# Designing a minibinder for an RNase P subunit

The target is an Rpr2/Rpp21-family subunit of RNase P from Strongyloidoidea, or possibly one domain of it.

Target sequence: METDGSVLFLHQRCNFLQKIAIHLAVENEKLKSKNVELLERRINKEMREISFGNKVNLDQSIKRNICKNKKCMKTLTSESIGIKLKTNSKKQHFIIRKCKSCNFSTKYLLKK

Starting binder, 82 residues: LIYLRINKKDKDIEKIGTIVLILFLQFLQIIKKVFSKSSGDKGKGSKKKDIQIIIRIIFKVLGKPPDSELEKIIKKLIKVIV

The two are predicted to dock like this:
């Protein structure tokens, strides 16, 4: 069984990368640089590759802040995510989170 | 980040900076992948502004002032890559 030290470092790397990606996304809302956007998306893809390749579970806070569309991978800020509350015919309530960049959406059932 | 820490020699800073340096070097590979797709000299001024913003964000995330010796090394490494 391997030591916890290597897993801890992978989490430190992902936390570092997430902080950079969030700051890049916020700064790029005004700057609108294509290169900064590409870097943002690549950072998020790298975090996903670290998670899958090393079987390290990313914190839910990291996962929630990245667009689930593998072709997009934008960082989701308050400016880049659309949130709606919907109710279906069975009176179940859903939160729908939509990435404004690629229109990919995810539904989350609200439990009682 | 005061002169006392810097004068404590590179060894103590090297130990704390080893983790930071590794994280930064790994991040440099990501920067290289993104910026290697750009045309050679096209948009030099635009790339320079992007790089300066990236450097500012790196130091913000690290919680370090931008006038450190580490900043000088980071700027040099990024300039070589771009």
């Amino acid at each position: 069984m391997e030591t916890d030290g290597s897993v801890l470092f992978l989490h430190q790397r992902c936390n570092f990368l997430q902080k950079i990606a969030i700051h890049l996304a916020v700064e790029n809302e005004k700057l609108k640089s294509k290169n900064v956007e590409l870097l943002e998306r690549r950072i998020n893809k790298e975090m996903r590759e670290i998670s899958f390749g090393n079987k390290v579970n990313l914190d839910q806070s990291i996962k929630r802040n990245i667009c689930k569309n593998k072709k997009c991978m934008k960082t989701l800020t308050s400016e880049s995510i659309g949130i709606k509350l919907k109710t279906n015919s069975k009176k179940q309530h859903f939160i729908i989170r939509k990435c404004k960049s690629c229109n990919f959406s995810t539904k989350y059932l609200l439990k009682k | 980040l005061i002169y006392l820490r810097i004068n404590k020699k590179d060894k103590d800073i090297e130990k704390i900076g080893t983790i930071v340096l590794i994280l930064f070097l790994q991040f440099l590979q990501i920067i290289k992948k993104v910026f290697s797709k750009s045309s050679g000299d096209k948009g030099k001024g635009s790339k320079k502004k992007d790089i300066q913003i990236i450097i500012r964000i790196i130091f913000k995330v690290l919680g370090k002032p931008p006038d450190s010796e580490l900043e000088k090394i980071i700027k040099k490494l990024i300039k070589v890559i771009v």

The binder's second and third helices face a mostly helical site running from the target's Phe9 to Glu46. Hydrophobic target residues such as Phe16, Ile20 and Leu39 lie among charged ones such as Arg13, Glu27 and Arg42. All structures and binding effects here are computed, and confirming them would take experiments.

Every mutation is in the binder, and each design is made from the running best and compared with it.

## Phe27Asn + Ile31Leu + Asp50Tyr

Q: How does the starting binder fare with Phe27Asn + Ile31Leu + Asp50Tyr?

A: It ranks far lower, with no reliable binding arrangement. Originally, Phe27 lies against the target's Phe16, Ile20, Leu39 and Ile43, Ile31 touches target Leu39, and Asp50 hydrogen-bonds to target Ser33 and Asn35. Small, polar asparagine probably suits that hydrophobic patch poorly, though the mutations are not separated.

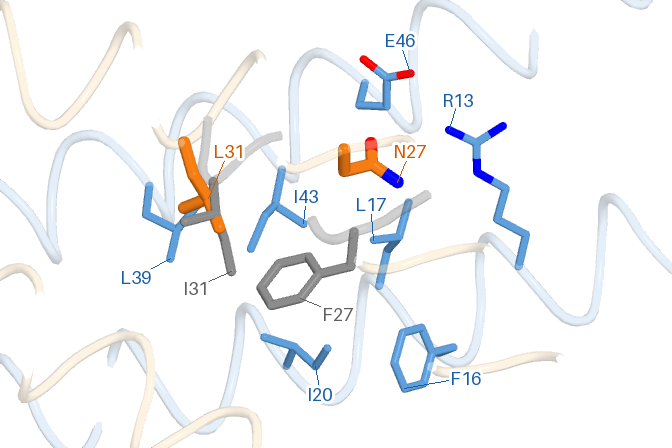
Phe27Asn + Ile31Leu overlaid on the earlier pose near target Phe16, Ile20 and Leu39, with old side chains gray, new ones orange and target residues blue. Only one of the repeated predictions is pictured each time, with dashes for its possible hydrogen bonds; a bond that most other predictions lack is treated as absent in the text.

## Ile57Val

Q: What does Ile57Val do in helix 3?

A: It is predicted to strengthen binding and becomes the running best. Valine keeps isoleucine's contacts with the target's Ile20, His23, Leu24 and Glu27. Binder Ile19 also gains target Phe9, and binder Ile53 gains target Val36. Being one carbon smaller may let the helices settle more snugly.

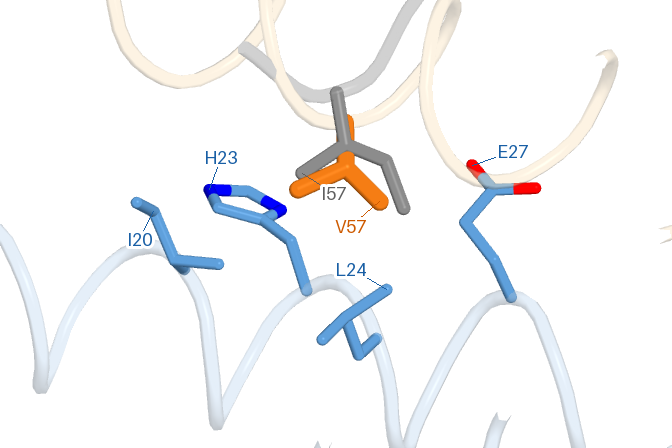
Ile57Val beside target Ile20, His23, Leu24 and Glu27.

## Lys33Arg + Ile54Val + Val61Phe

Q: What follows from Lys33Arg + Ile54Val + Val61Phe?

A: The design is expected to be a much weaker binder. Arg33 adds a salt bridge to target Glu46 but, like lysine, sits near the positive target Arg42. Val54 only grazes target Leu39, which isoleucine packed against. Phe61 keeps valine's contacts with target Phe16, Lys19 and Ile20, while binder Lys60 loses its packing on target His23. Looser packing at 54 and crowding at 61 are both plausible causes.

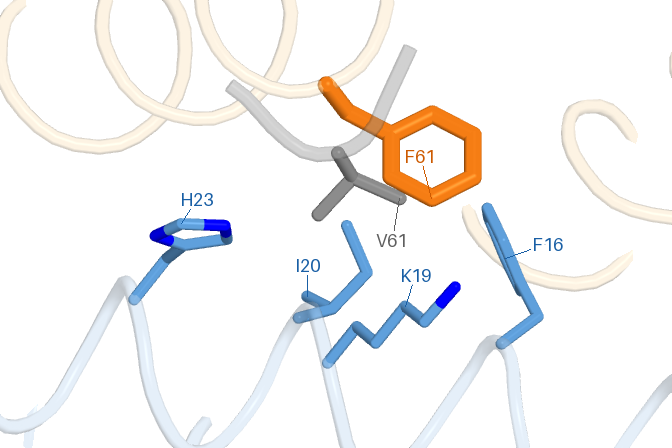
Val61Phe beside target Phe16, Lys19, Ile20 and His23.

## Lys60Leu

Q: How does Lys60Leu compare?

A: It ranks about the same and is not kept. Lysine touches target His23 and forms a salt bridge with target Glu27, whereas leucine packs against both. Binder Arg56 also gains packing on that glutamate, so added contact may offset the lost charge pair.

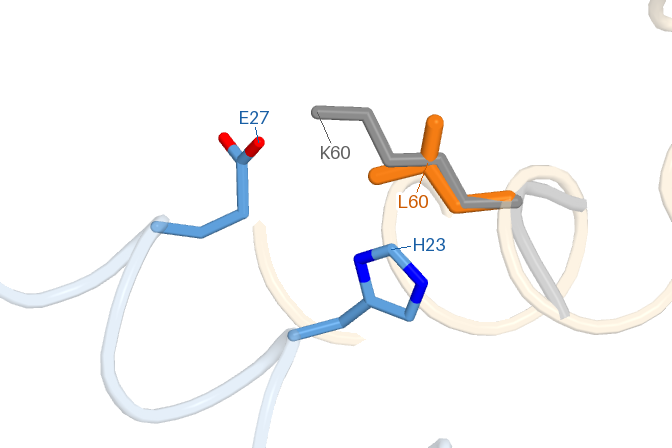
Lys60Leu beside target His23 and Glu27.

## Lys49Glu

Q: What is the effect of the charge reversal Lys49Glu?

A: Predicted binding hardly changes, so the running best stands. Both side chains rest against target Leu31, probably through their carbon stems, which would make the charge at the tip unimportant.

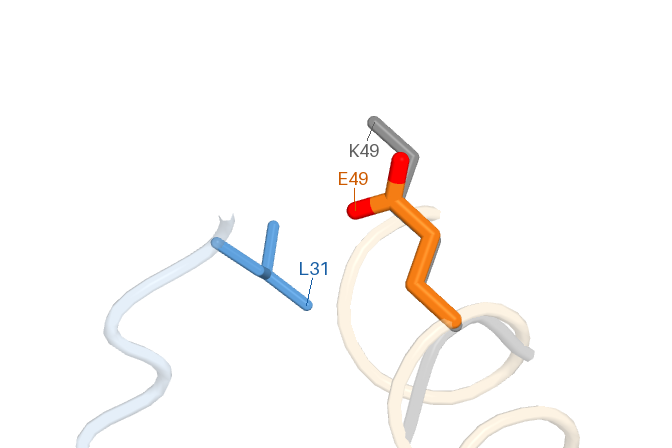
Lys49Glu beside target Leu31.

## Arg56Lys

Q: Where does Arg56Lys rank?

A: It ranks about level and is not adopted. Lysine preserves the salt bridge to target Glu27 and adds packing against it. Either positive side chain appears to serve.

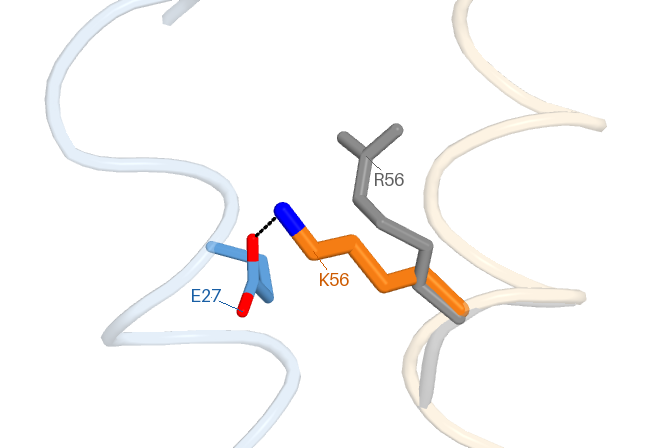
Arg56Lys beside target Glu27.

## Leu23Phe + Ile31Trp + Val61Asp

Q: What happens with Leu23Phe + Ile31Trp + Val61Asp?

A: The set is predicted to diminish binding sharply, leaving no dependable pose. In the running best, Leu23 meets the target's Phe9, Arg13 and Phe16, Ile31 meets target Leu39, and Val61 meets target Phe16, Lys19 and Ile20. The larger rings may not fit, and burying aspartate against hydrophobic residues is usually costly.

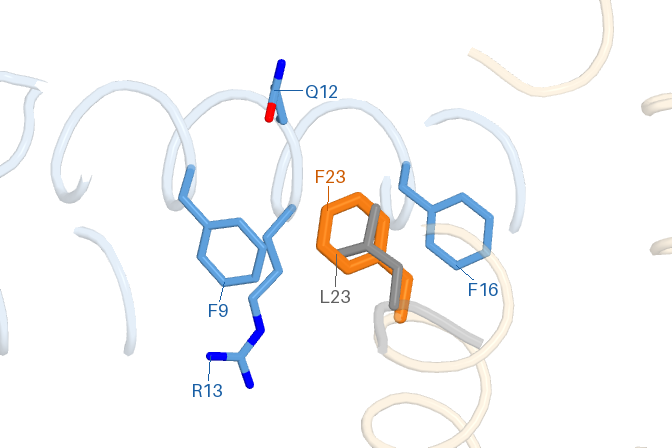
Leu23Phe with target Phe9, Gln12, Arg13 and Phe16.

## Val34Met + Phe35Leu + Lys60Glu

Q: How does Val34Met + Phe35Leu + Lys60Glu fare?

A: It ranks far lower, and its placement on the target is uncertain. Before mutation, Val34 sits against target Leu38, Leu39 and Arg42, and Phe35 against target Asn35. Glu60 would put a negative charge where lysine paired with target Glu27. Repulsion there or disturbed helix 2 packing could contribute.

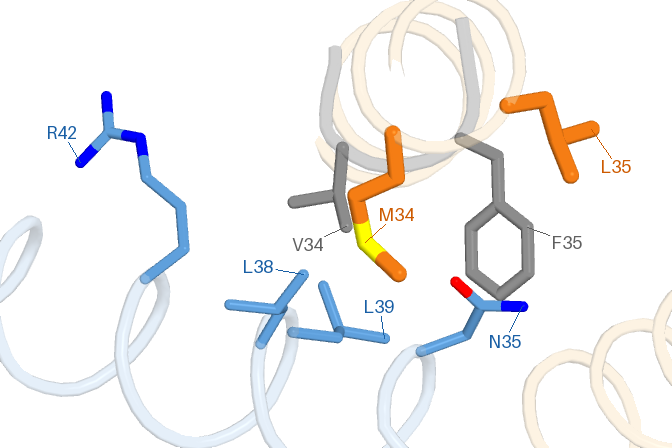
Val34Met + Phe35Leu with target Asn35, Leu38, Leu39 and Arg42.

## Ile31Ala + Lys42Leu + Lys49Glu

Q: What does Ile31Ala + Lys42Leu + Lys49Glu do?

A: It is predicted to boost binding, and all three mutations enter the running best. Ala31 still touches target Leu39, and Glu49 still touches target Leu31. In a binder loop, Lys42 brushed target Asn35, while Leu42 makes no lasting contact. Binder Ile58 and Leu62 gain packing on target Ile20 and Phe16 respectively, and binder Lys33 no longer sits close to target Arg42.

Lys49Glu alone was neutral, which points to the other mutations or the combination. Alanine may allow a closer fit, but its effect is not isolated.

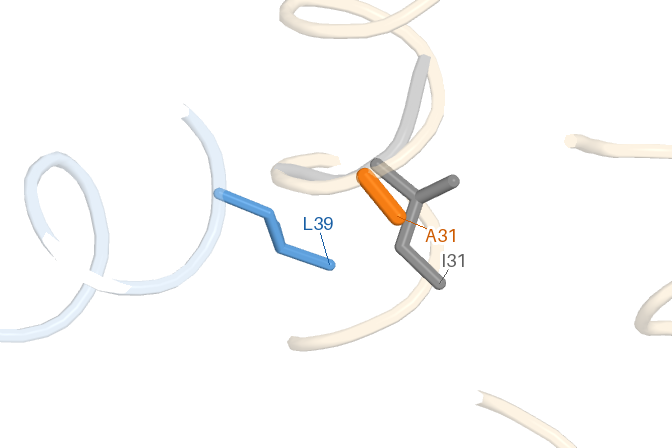
Ile31Ala beside target Leu39.

## Phe59Lys

Q: What is the outcome of Phe59Lys in helix 3?

A: It ranks lower and is dropped. Neither side chain steadily touches the target, although binder Ser38 loses its hydrogen bond to target Asn35. Direct contacts do not explain the result; phenylalanine may support the binder's own fold.

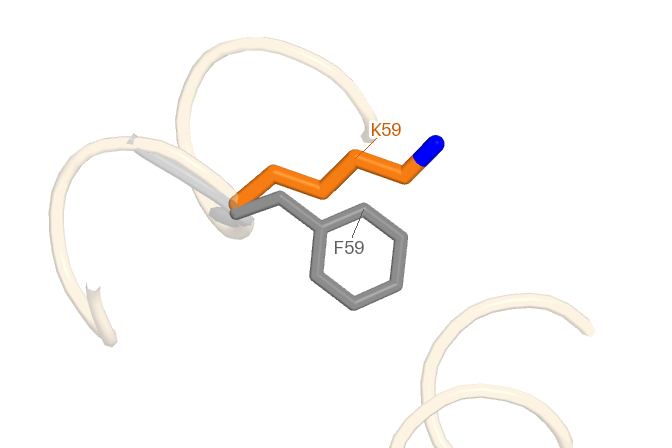
Phe59Lys, with no target residue near enough to draw.

## Ile30Leu + Ile53Leu + Lys60Leu

Q: How does Ile30Leu + Ile53Leu + Lys60Leu compare?

A: The design is expected to be a weaker binder. Leu30 keeps target Glu46 but loses target Arg42. Leu53 adds target Glu27 and Asn28 to isoleucine's partners, Leu31 and Val36. Leu60 again trades its salt bridge for packing. Binder Ile58 and Leu62 lose their target contacts, suggesting a poorer overall fit.

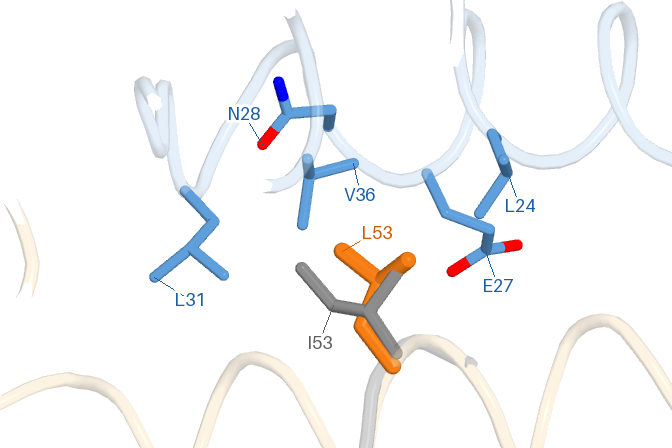
Ile53Leu among target Leu24, Glu27, Asn28, Leu31 and Val36.

## Phe24Ala + Phe27Tyr + Ala31Pro

Q: What results from Phe24Ala + Phe27Tyr + Ala31Pro?

A: The set is predicted to weaken binding greatly, and the binder shifts. Ala24 loses phenylalanine's faint touch on target Phe16. Tyr27 gives up firm packing on target Ile20, Leu39 and Ile43, only skimming Leu39, Arg42 and Glu46. Pro31 leaves target Leu39 and grazes target Asn35. Binder Ile22 and Leu23 both lose target Phe9. Proline may distort helix 2, and tyrosine's hydroxyl may resist burial.

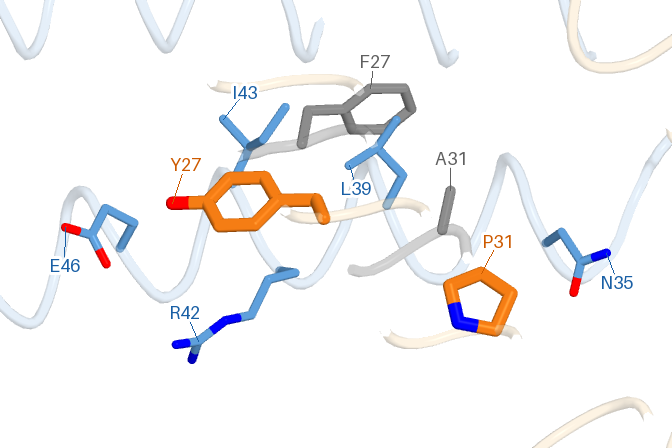
Phe27Tyr + Ala31Pro near target Asn35, Leu39, Arg42, Ile43 and Glu46, with the old binder overlaid on the new pose.

## Leu23Gln + Ile53Leu + Arg56Lys

Q: Where does Leu23Gln + Ile53Leu + Arg56Lys rank?

A: It ranks lower. Gln23 hydrogen-bonds to the backbone of target Gln12 and keeps target Arg13 and Phe16, but loses leucine's packing on target Phe9 and Gln12. Leu53 again broadens its contacts, and Lys56 holds the salt bridge to target Glu27. The new hydrogen bond may not repay the lost hydrophobic contact.

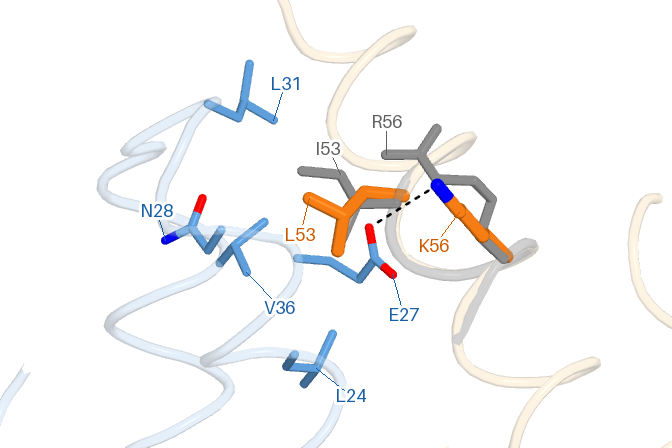
Ile53Leu + Arg56Lys near target Leu24, Glu27, Asn28, Leu31 and Val36.

## Ile53Leu

Q: What does Ile53Leu do alone?

A: Predicted binding stays about the same, despite the added contacts with target Glu27 and Asn28, and the mutation is not kept. Since Lys60Leu and Arg56Lys were also neutral on an earlier running best, Ile30Leu and Leu23Gln are the likeliest liabilities in their sets, although combined effects remain possible.

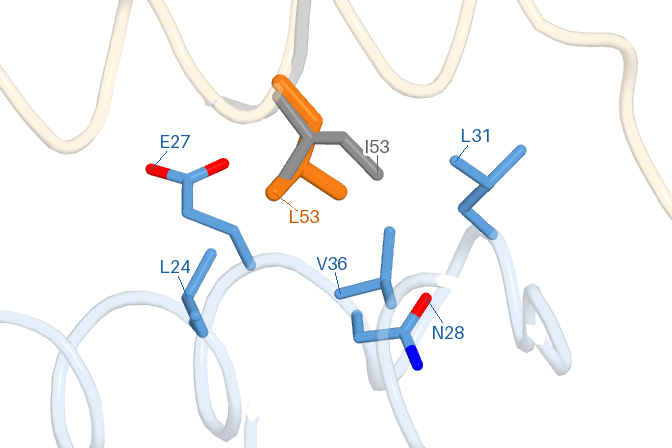
Ile53Leu beside target Leu24, Glu27, Asn28, Leu31 and Val36.

## Gln26Met

Q: How does Gln26Met fare in helix 2?

A: It ranks about even, leaving the running best unchanged. Methionine gives up glutamine's hydrogen bond to target Arg13 but still packs against it and also reaches target Phe9. The exchange appears to balance.

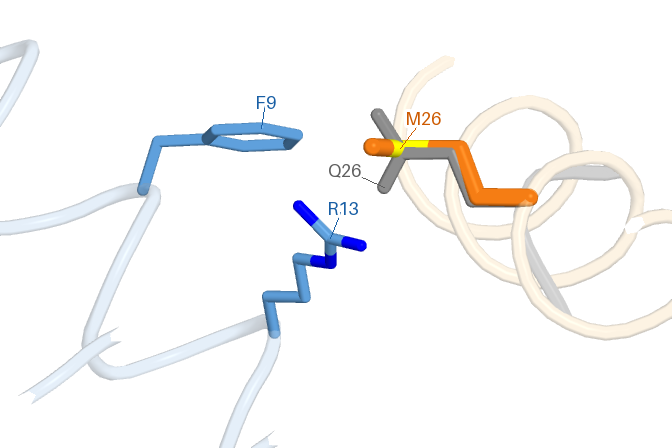
Gln26Met beside target Phe9 and Arg13.

## Phe24Glu + Phe27Lys + Phe35Val

Q: What follows from Phe24Glu + Phe27Lys + Phe35Val?

A: The design is expected to be a far weaker binder, and its pose moves. Glu24 forms a salt bridge with target Arg13 but also approaches the like-charged target Glu46. Lys27 leaves the hydrophobic patch to pair with that glutamate, and Val35 loses target Asn35. Binder Val20 gains target Phe9, Arg13 and Phe16, while binder Ile22 and Leu23 lose target Phe9. The new salt bridges apparently cannot replace the aromatic packing.

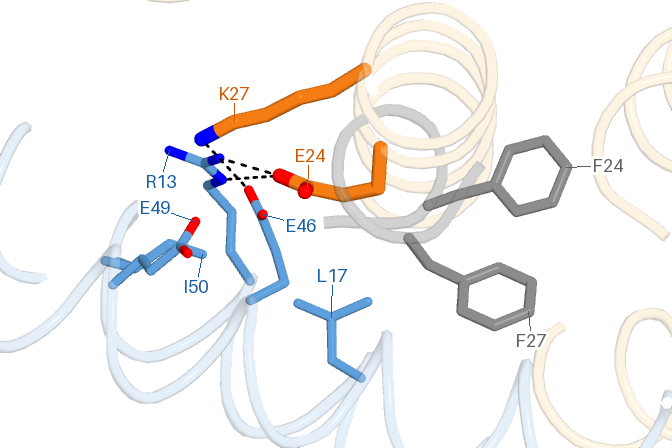
Phe27Lys + Phe24Glu near target Arg13, Leu17 and Glu46, with the old binder overlaid on the new pose.

## The overall best design

The best design carries Ile31Ala + Lys42Leu + Lys49Glu + Ile57Val. It ranks far higher than the start, and its interface is predicted with confidence.

Final sequence: LIYLRINKKDKDIEKIGTIVLILFLQFLQIAKKVFSKSSGDLGKGSKKEDIQIIIRVIFKVLGKPPDSELEKIIKKLIKVIV

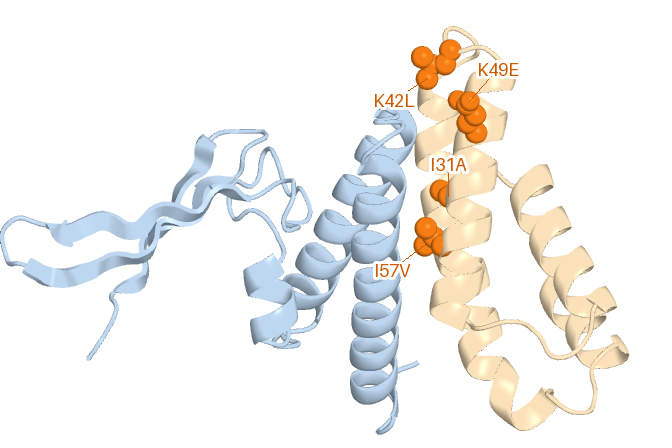
The final complex, with the target pale blue, the binder pale orange and the side chains that differ from the start as orange spheres.

## What this target wants from a binder

The predictions favor a closely fitted hydrophobic face. In binder helix 2, Leu23 covers target Phe9 and Phe16, Phe27 covers target Ile20, Leu39 and Ile43, and Ile30, Ala31, Val34 and Phe35 continue the surface. In helix 3, Ile54, Val57, Ile58, Val61 and Leu62 supply aliphatic packing. Valine is favored over isoleucine at 57, and alanine is accommodated at 31.

Around this core, binder Asp50 and Ser38 hydrogen-bond to target Asn35, and either arginine or lysine at binder position 56 pairs with target Glu27. Binder positions 26, 49, 53 and 60 each tolerate the single mutation tried.

The predictions favor keeping binder Phe59 and Phe27; every design replacing the latter ranks far lower, though always with other mutations present. With the same caveat, they argue against polar residues at binder position 23, bulk or charge at 61, tryptophan or proline at 31, and a negative charge facing target Glu27.